Researcher: The target is phospholipase D from Pseudomonadota: MLKAICTARHSVHLSAYSFTSPAIVQALIDAHRRSVDVAVVADRKSNLVEDRSGKGRIALDLLSGAGVGVRTIDVYPIHHDKFMVIDGESVETGSFNFTTSAARYNSENAVVMWHVPMVAQAYQQHWQSRFNQGRPWSGQASN

The starting nanobody, numbered sequentially along the chain, is: EVQLVESGGGLVQAGGSLRLSCVASGIDVEKSILAWYRQPPGNERDWVATILQEVTTYADSVKGRFTVSRDNAKNTLYLQMNSLEPEDTATYYCWDFNNDIWGQGTLVTVSS

A model of the two together, with the target as the first chain:
Amino acid sequence: MLKAICTARHSVHLSAYSFTSPAIVQALIDAHRRSVDVAVVADRKSNLVEDRSGKGRIALDLLSGAGVGVRTIDVYPIHHDKFMVIDGESVETGSFNFTTSAARYNSENAVVMWHVPMVAQAYQQHWQSRFNQGRPWSGQASN
Amino acid sequence: EVQLVESGGGLVQAGGSLRLSCVASGIDVEKSILAWYRQPPGNERDWVATILQEVTTYADSVKGRFTVSRDNAKNTLYLQMNSLEPEDTATYYCWDFNNDIWGQGTLVTVSS
């Protein structure tokens, strides 16, 4: 996960269900500061409604505040995507939510497909469709 | 081992100011996502402010009155609280988002 983001030179397009990992947030902001096109679409309900810890909201707020393109999507019962497209040519996907629990405690798997443009283009099209249906997230809502 | 120690709480009159400190060990505040939360008496913990490097975010109820900052040389997070109101009375906690570690809290009481 982190290695893929660190290698990005042009774009990181991320589609998430639960999104609370501080390491992923920091890596995405660092990529943005390198002038990489960073954009995220995340499930609205899981991160802003069901997450009682507030970590999902904080994560999205930090990304938006740093200038990363952030949207939330609520047009599906669950937006259960867990992938990223790197530079339009590489993909990481798997069972992982972008959370500390997924990385440390859960039984999870992931695959990284490096430099596979045909696969990456299919994932990019899916990502773009979901991002286009998302609502921009531009700041902290009232508690 | 990560530890966070808050200080600077106390009793203050409405309209007054306080500066809270959170001294960290076991982490580097420069590279960490850090937040302030508060727990009013008899209520749940509410988010107040977050900082990562140059990015700061605030709850609507404290915007324009509270400022989060850090001193990297002292490995310390600050919360400057101005124009305090009785509704700001709470135990204030420093939180390390990266490791999910809380401090012990410091009590702020704002009298009318």
């Amino acid at each position: 996960m982190l290695k893929a983001i660190c290698t990005a030179r042009h774009s990181v397009h991320l589609s998430a269900y639960s999104f609370t990992s501080p390491a992923i947030v920091q890596a995405l902001i660092d990529a943005h500061r390198r002038s990489v096109d960073v954009a995220v679409v995340a499930d609205r309900k899981s991160n802003l409604v069901e997450d009682r810890s507030g970590k999902g909201r904080i994560a999205l707020d930090l990304l938006s505040g740093a200038g990363v393109g952030v949207r939330t999507i609520d047009v599906y019962p669950i937006h259960h995507d867990k992938f990223m497209v790197i530079d339009g040519e590489s993909v990481e996907t798997g069972s992982f939510n972008f959370t500390t629990s997924a990385a440390r405690y859960n039984s999870e798997n992931a695959v990284v497909m490096w430099h596979v443009p045909m696969v990456a283009q299919a994932y990019q099209q899916h990502w773009q469709s979901r991002f286009n249906q998302g609502r921009p997230w531009s700041g902290q809502a009232s508690n | 081992e990560v530890q966070l120690v808050e200080s600077g709480g106390g009793l203050v009159q409405a309209g007054g100011s306080l500066r809270l400190s959170c001294v960290a060990s076991g982490i580097d505040v420069e590279k960490s996502i850090l937040a302030w939360y508060r727990q009013p008496p008899g209520n749940e913990r509410d988010w107040v402010a977050t900082i990562l490097q140059e990015v700061t975010t605030y709850a609507d109820s404290v915007k324009g009155r509270f400022t989060v900052s850090r001193d990297n040389a002292k490995n310390t997070l600050y919360l400057q609280m101005n124009s305090l109101e009785p509704e700001d009375t709470a135990t204030y906690y420093c939180w390390d988002f990266n490791n999910d570690i809380w401090g012990q809290g410091t009590l702020v009481t704002v009298s009318s």

Modeller: All structures and binding effects here are predictions, not experimental findings.

Researcher: Is the variant with binder Lys31 to Leu and Phe97 to Met going to bind worse?

Modeller: No, about equally, by prediction. In CDR1, Leu31 makes a backbone hydrogen bond to target Gln26, which lysine only grazed. In CDR3, Met97 keeps phenylalanine's contacts with target Pro22 and Lys55 and adds Ile58. The extra contacts bring no net gain, so the baseline stays.

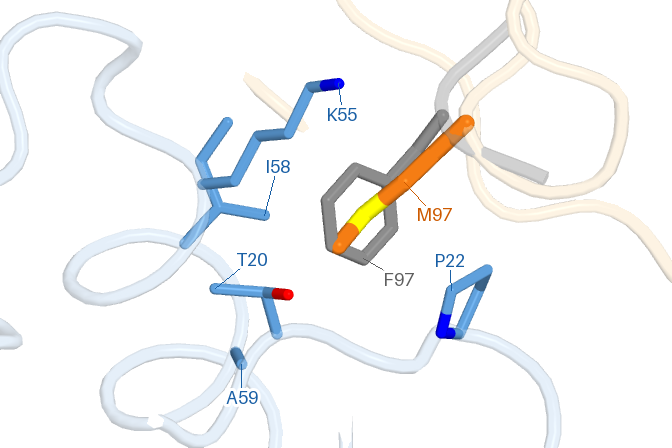
Phe97 to Met near target Pro22, Lys55 and Ile58, with the old side chain gray, the new orange and target residues blue. The close-ups each come from a single predicted structure, whose polar contacts are dashed; the text counts only contacts that most of the models share.

Researcher: Is the interaction likely to be reinforced by Thr57 to Val with Phe97 to Ile?

Modeller: No, likely undermined. Thr57 in CDR2 rests against target Asp61, and Phe97 against Pro22 and Lys55, but the variant has no reliable placement. Losing a hydroxyl beside an acid could hurt, as could isoleucine's shorter, branched shape.

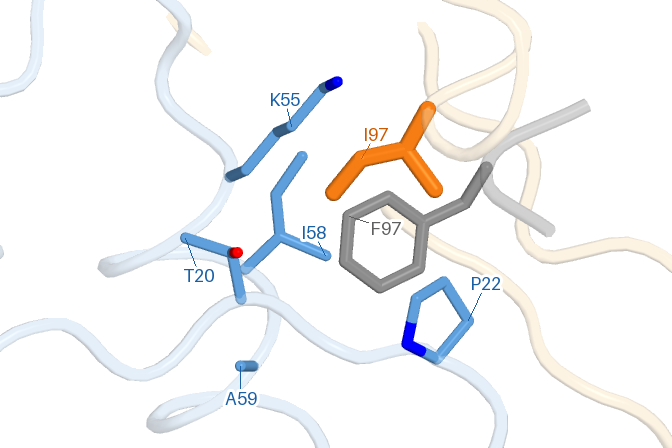
Phe97 to Ile near target Pro22, Lys55 and Ile58.

Researcher: Is Ser32 to Tyr with Leu52 to Gly a gain or a loss?

Modeller: A predicted loss, with no dependable binding position. Ser32 in CDR1 has no lasting contact, whereas Leu52 in CDR2 lies against Gln26 and Leu62, on two target helices. Glycine may leave a gap there, though the bulky tyrosine could also contribute.

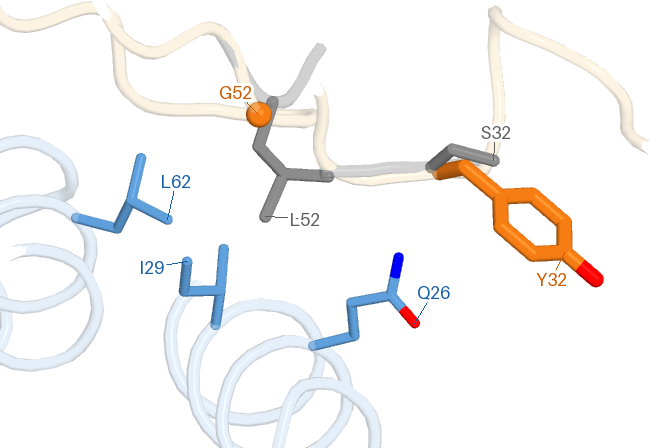
Leu52 to Gly and Ser32 to Tyr, overlaid on the earlier pose, near target Gln26, Ile29 and Leu62.

Researcher: Is Leu52 to Lys with Gln53 to Tyr worth synthesizing for tighter binding?

Modeller: No, it probably binds far worse, and its position is uncertain. The pair puts a charge where leucine met target Leu62, and replaces the CDR2 glutamine that hydrogen-bonds to target Arg33. Burying a charge is usually costly, but the two effects can't be separated here.

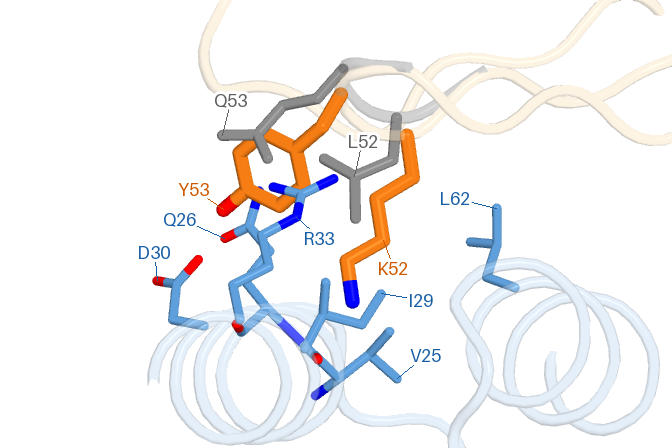
Leu52 to Lys and Gln53 to Tyr, overlaid on the earlier pose, near target Gln26, Arg33 and Leu62.

Researcher: Should I prioritize Thr50 to Leu with Val55 to Trp?

Modeller: No, predicted binding falls steeply. Both sit in CDR2, with Thr50 against target Ile58 and Leu62, and Val55 against Leu62, Gly65 and Ala66. No convincing complex emerges, perhaps because one or both larger side chains crowd that helix.

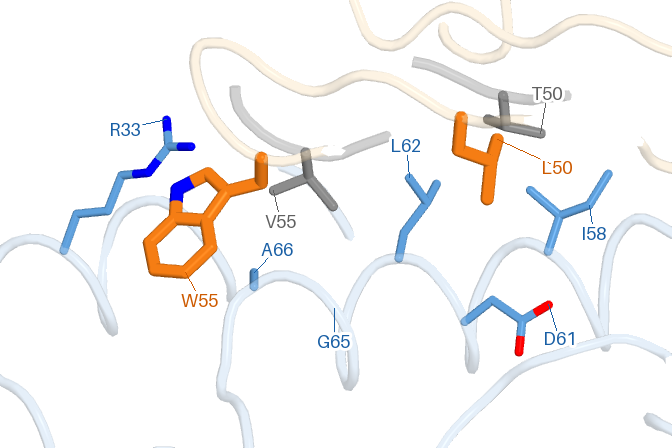
Val55 to Trp and Thr50 to Leu near target Ile58, Leu62, Gly65 and Ala66.

Researcher: If Leu52 to Arg were made, would binding suffer?

Modeller: Yes, it is expected to, and the binder finds no clear position. This lone substitution suggests that a long, charged side chain is a poor replacement for leucine between target Gln26 and Leu62.

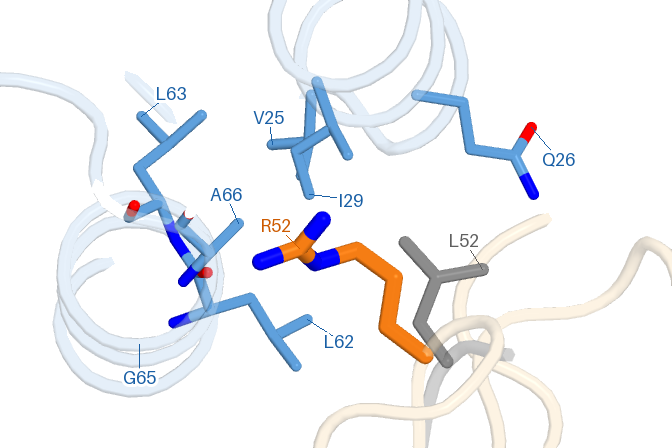
Leu52 to Arg, overlaid on the earlier pose, near target Gln26, Ile29 and Leu62.

Researcher: Will Glu54 to Asp with Asp100 to Asn bind worse?

Modeller: No, about equally in the prediction. In CDR2, Asp54 turns a glancing contact with target Arg33 into a salt bridge. In CDR3, residue 100 only brushes target Lys55 either way. The new bridge isn't enough to displace the starting design.

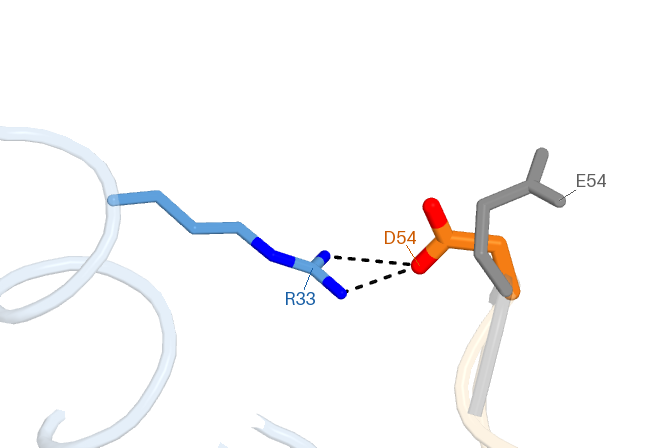
Glu54 to Asp beside target Arg33.

Researcher: Would Phe97 to Met alone reinforce the interaction?

Modeller: Yes, likely so, and it becomes the baseline. Methionine retains target Pro22 and Lys55 and also reaches Ile58, plausibly because its flexible chain fits where a rigid ring cannot. That suggests Leu31 offset the benefit earlier.

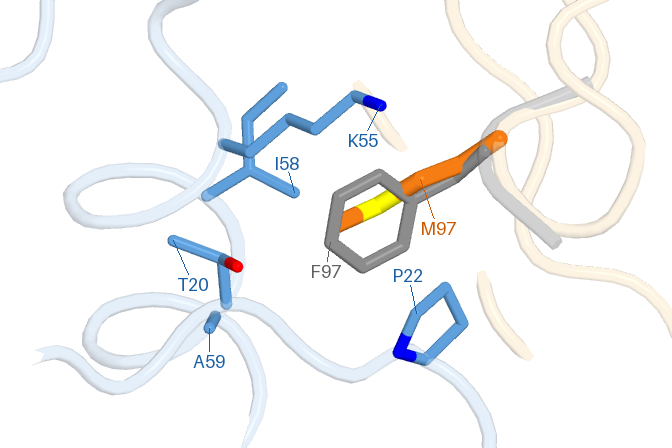
Phe97 to Met near target Pro22, Lys55 and Ile58.

Researcher: Is Gln53 to Asp with Val55 to Lys a gain or a loss?

Modeller: Seemingly a large loss, with no trustworthy predicted placement. Aspartate replaces the hydrogen-bond partner of target Arg33 and might be repelled by nearby Asp30. Lysine brings charge to valine's nonpolar patch of target Leu62, Gly65 and Ala66. Either could be responsible.

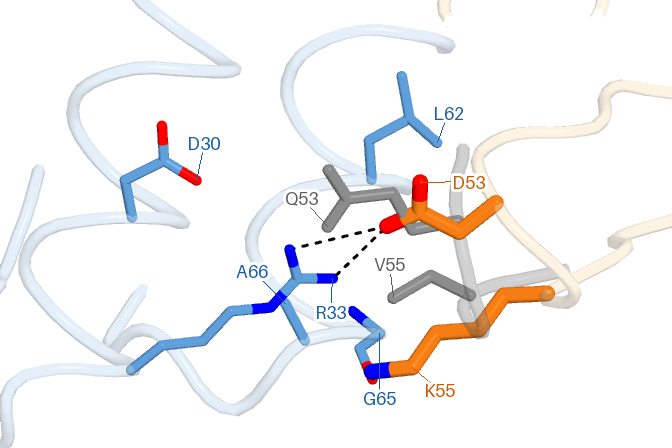
Val55 to Lys and Gln53 to Asp near target Asp30, Arg33, Leu62 and Ala66.

Researcher: Is Asp100 to Ile worth making?

Modeller: No, it probably binds worse. Aspartate lightly touches target Lys55, while isoleucine settles against target Thr100 instead. This spot may prefer a polar residue, though the contacts don't establish why.

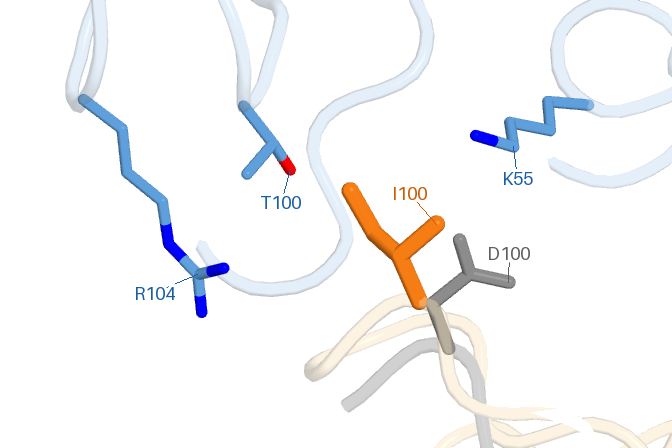
Asp100 to Ile near target Lys55, Thr100 and Arg104.

Researcher: Should I prioritize Glu54 to Asp with Thr57 to Arg?

Modeller: There's no particular reason to, as predicted binding holds level. Glu54 already bridges to target Arg33 in this baseline, and aspartate does likewise. Arg57 stays against target Asp61 and hydrogen-bonds to its backbone, but loses threonine's contact with Gln140. Binder Thr50 also leaves target Ile58, so the changes may cancel.

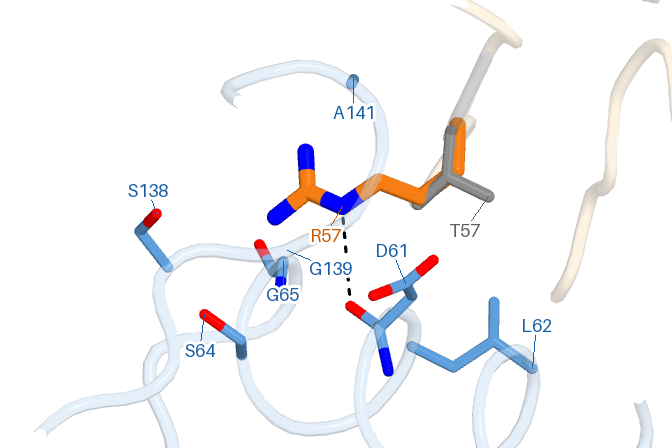
Thr57 to Arg near target Asp61, Ser64 and Gly65.

Researcher: Would binding suffer with Leu52 to Met?

Modeller: Yes, according to the prediction. Methionine keeps target Gln26 and Leu62 and adds Ile29, but binder Glu54 loses its salt bridge to Arg33. The longer side chain may nudge the loop out of place.

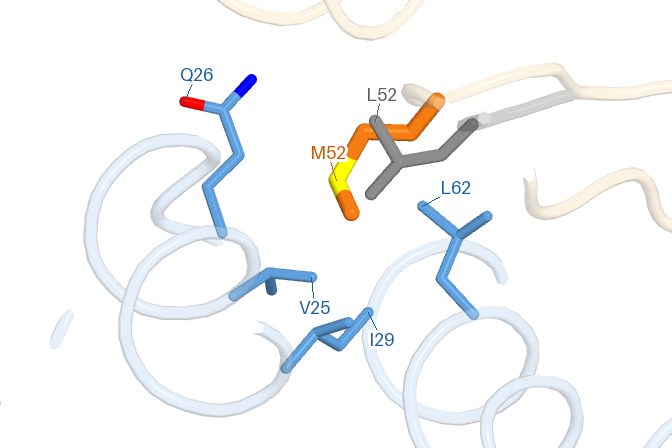
Leu52 to Met near target Gln26, Ile29 and Leu62.

Researcher: Is Ser32 to Asn with Gln53 to Tyr going to bind worse?

Modeller: No, it is predicted to bind better, and both carry forward. Tyr53 trades glutamine's hydrogen bond to target Arg33 for packing against Ile29 and Arg33, plus a hydrogen bond to Asp30. Binder Asn98 gains a hydrogen bond to target Gln26, which Ser32 skimmed, while Asn32 has no stable contact. A ring tipped with a hydroxyl seems suited to this mixed surface, though neither substitution is isolated. Lys52 now looks the likelier culprit in the earlier Tyr53 variant.

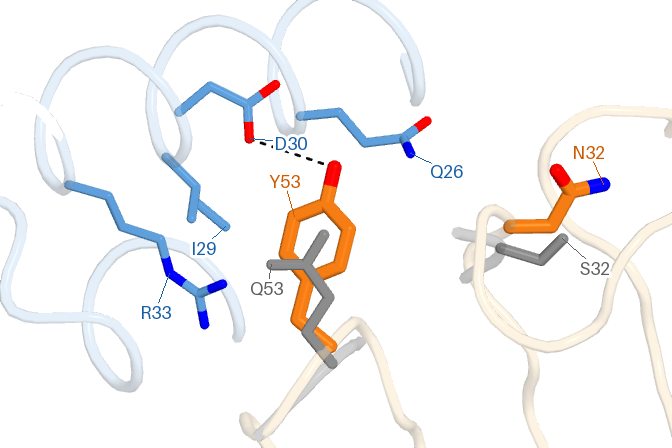
Gln53 to Tyr and Ser32 to Asn near target Gln26, Ile29, Asp30 and Arg33.

Researcher: Would Lys31 to Ser with Asn98 to Gln reinforce the interaction?

Modeller: No, they likely undermine it. Residue 31 keeps its backbone hydrogen bond to target Gln26. In CDR3, the longer Gln98 still meets target Pro22 but loses the hydrogen bond to Gln26, and binder Ile33 loses contact with Gln26 too. Binder Tyr53 picks up Gln26 and Thr57 touches target Gln140, apparently without compensating.

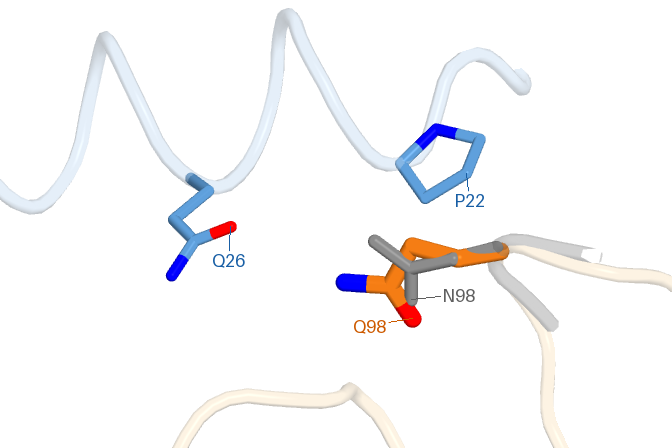
Asn98 to Gln near target Pro22 and Gln26.

Researcher: Is Thr56 to Lys a gain or a loss?

Modeller: A wash, by prediction. Although it sits in CDR2, neither side chain makes sustained contact with the target, which probably explains the tolerance.

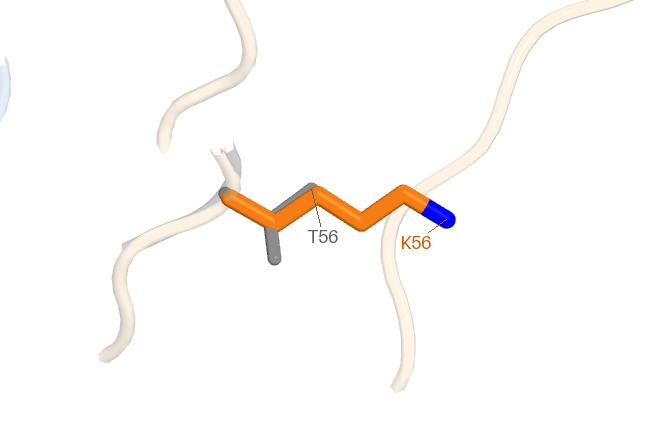
Thr56 to Lys, with no target residue close enough to show.

Researcher: Is Asp100 to Asn by itself worth synthesizing?

Modeller: Probably not, as predicted binding looks unchanged. Asp100 forms a salt bridge with target Lys55 in this baseline, and asparagine reduces that to a faint touch. The charge therefore seems dispensable, and its removal is unlikely to explain the loss with isoleucine.

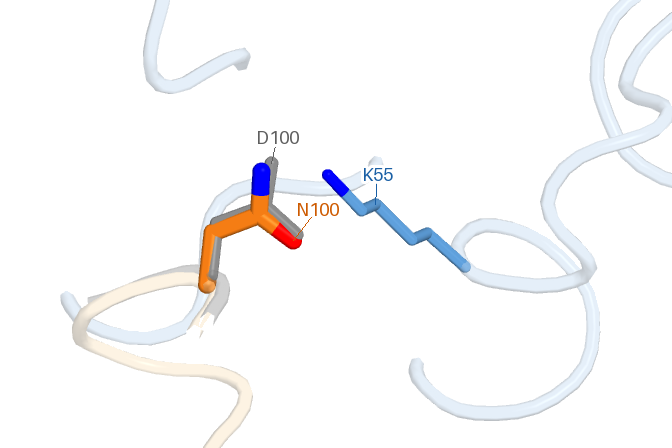
Asp100 to Asn beside target Lys55.

Researcher: Should I prioritize Leu52 to Pro?

Modeller: No, expected binding drops sharply, with no credible docked position. Proline probably cannot reproduce leucine's packing against target Gln26 and Leu62, and its ring may distort the CDR2 backbone.

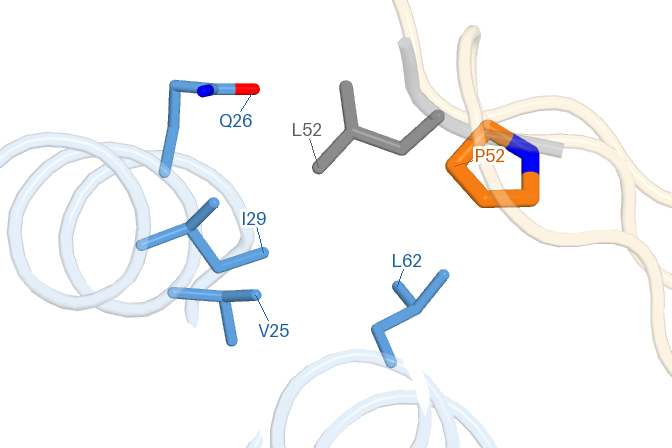
Leu52 to Pro near target Gln26, Ile29 and Leu62.

Researcher: If Val55 to Ile were made, would binding suffer?

Modeller: No, predicted binding improves, and this becomes the baseline. Isoleucine keeps target Leu62, Gly65 and Ala66 and adds Ile29. One extra carbon seems to span the two helices while preserving valine's branched, nonpolar character.

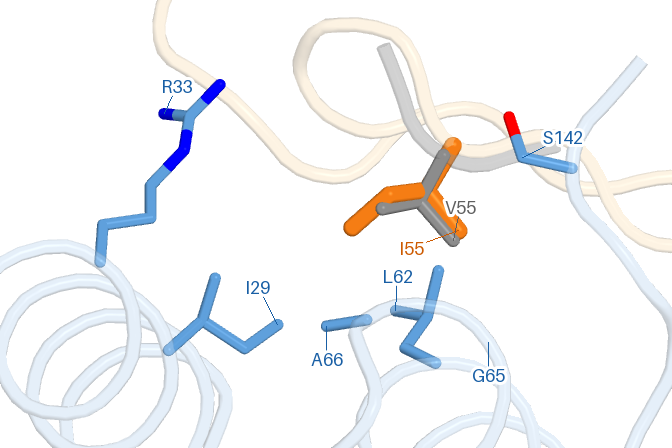
Val55 to Ile near target Ile29, Leu62, Gly65 and Ala66.

Researcher: Which design is best overall?

Modeller: The one combining Ser32 to Asn, Gln53 to Tyr, Val55 to Ile and Phe97 to Met. It is predicted to bind far better than the start, with moderate confidence in its interface: EVQLVESGGGLVQAGGSLRLSCVASGIDVEKNILAWYRQPPGNERDWVATILYEITTYADSVKGRFTVSRDNAKNTLYLQMNSLEPEDTATYYCWDMNNDIWGQGTLVTVSS

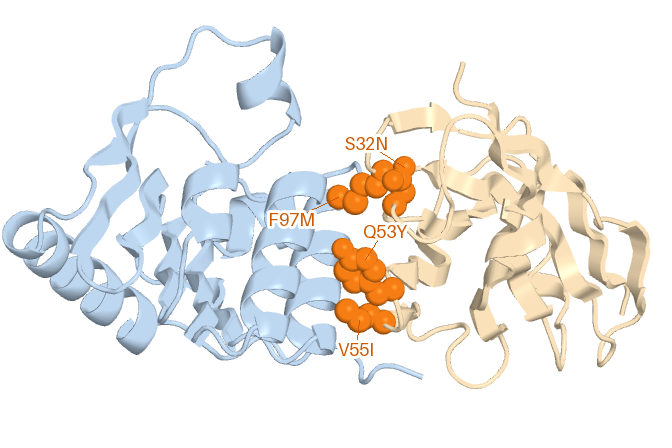
The final complex, with the target pale blue, the binder pale orange and the substituted side chains as orange spheres.

Researcher: What does this target want from a binder?

Modeller: The predictions favor closely fitted nonpolar side chains over the target's Pro22, Ile29, Ile58 and Leu62. On the binder, that means leucine at 52, isoleucine at 55 and methionine at 97, supported by Ile33, Trp47 and Thr50. Around them, the best design places Tyr53 against target Asp30 and Arg33, an acid at 54 beside Arg33, and Asn98 at Gln26.

They favor leaving binder Leu52 alone, since every variant replacing it fares worse, and avoiding isoleucine at 100. Charge or great bulk at 55 also looks risky, though that evidence comes from paired substitutions. Lysine at 56 and asparagine at 100 are tolerated, and an extra contact or salt bridge does not by itself ensure better predicted binding.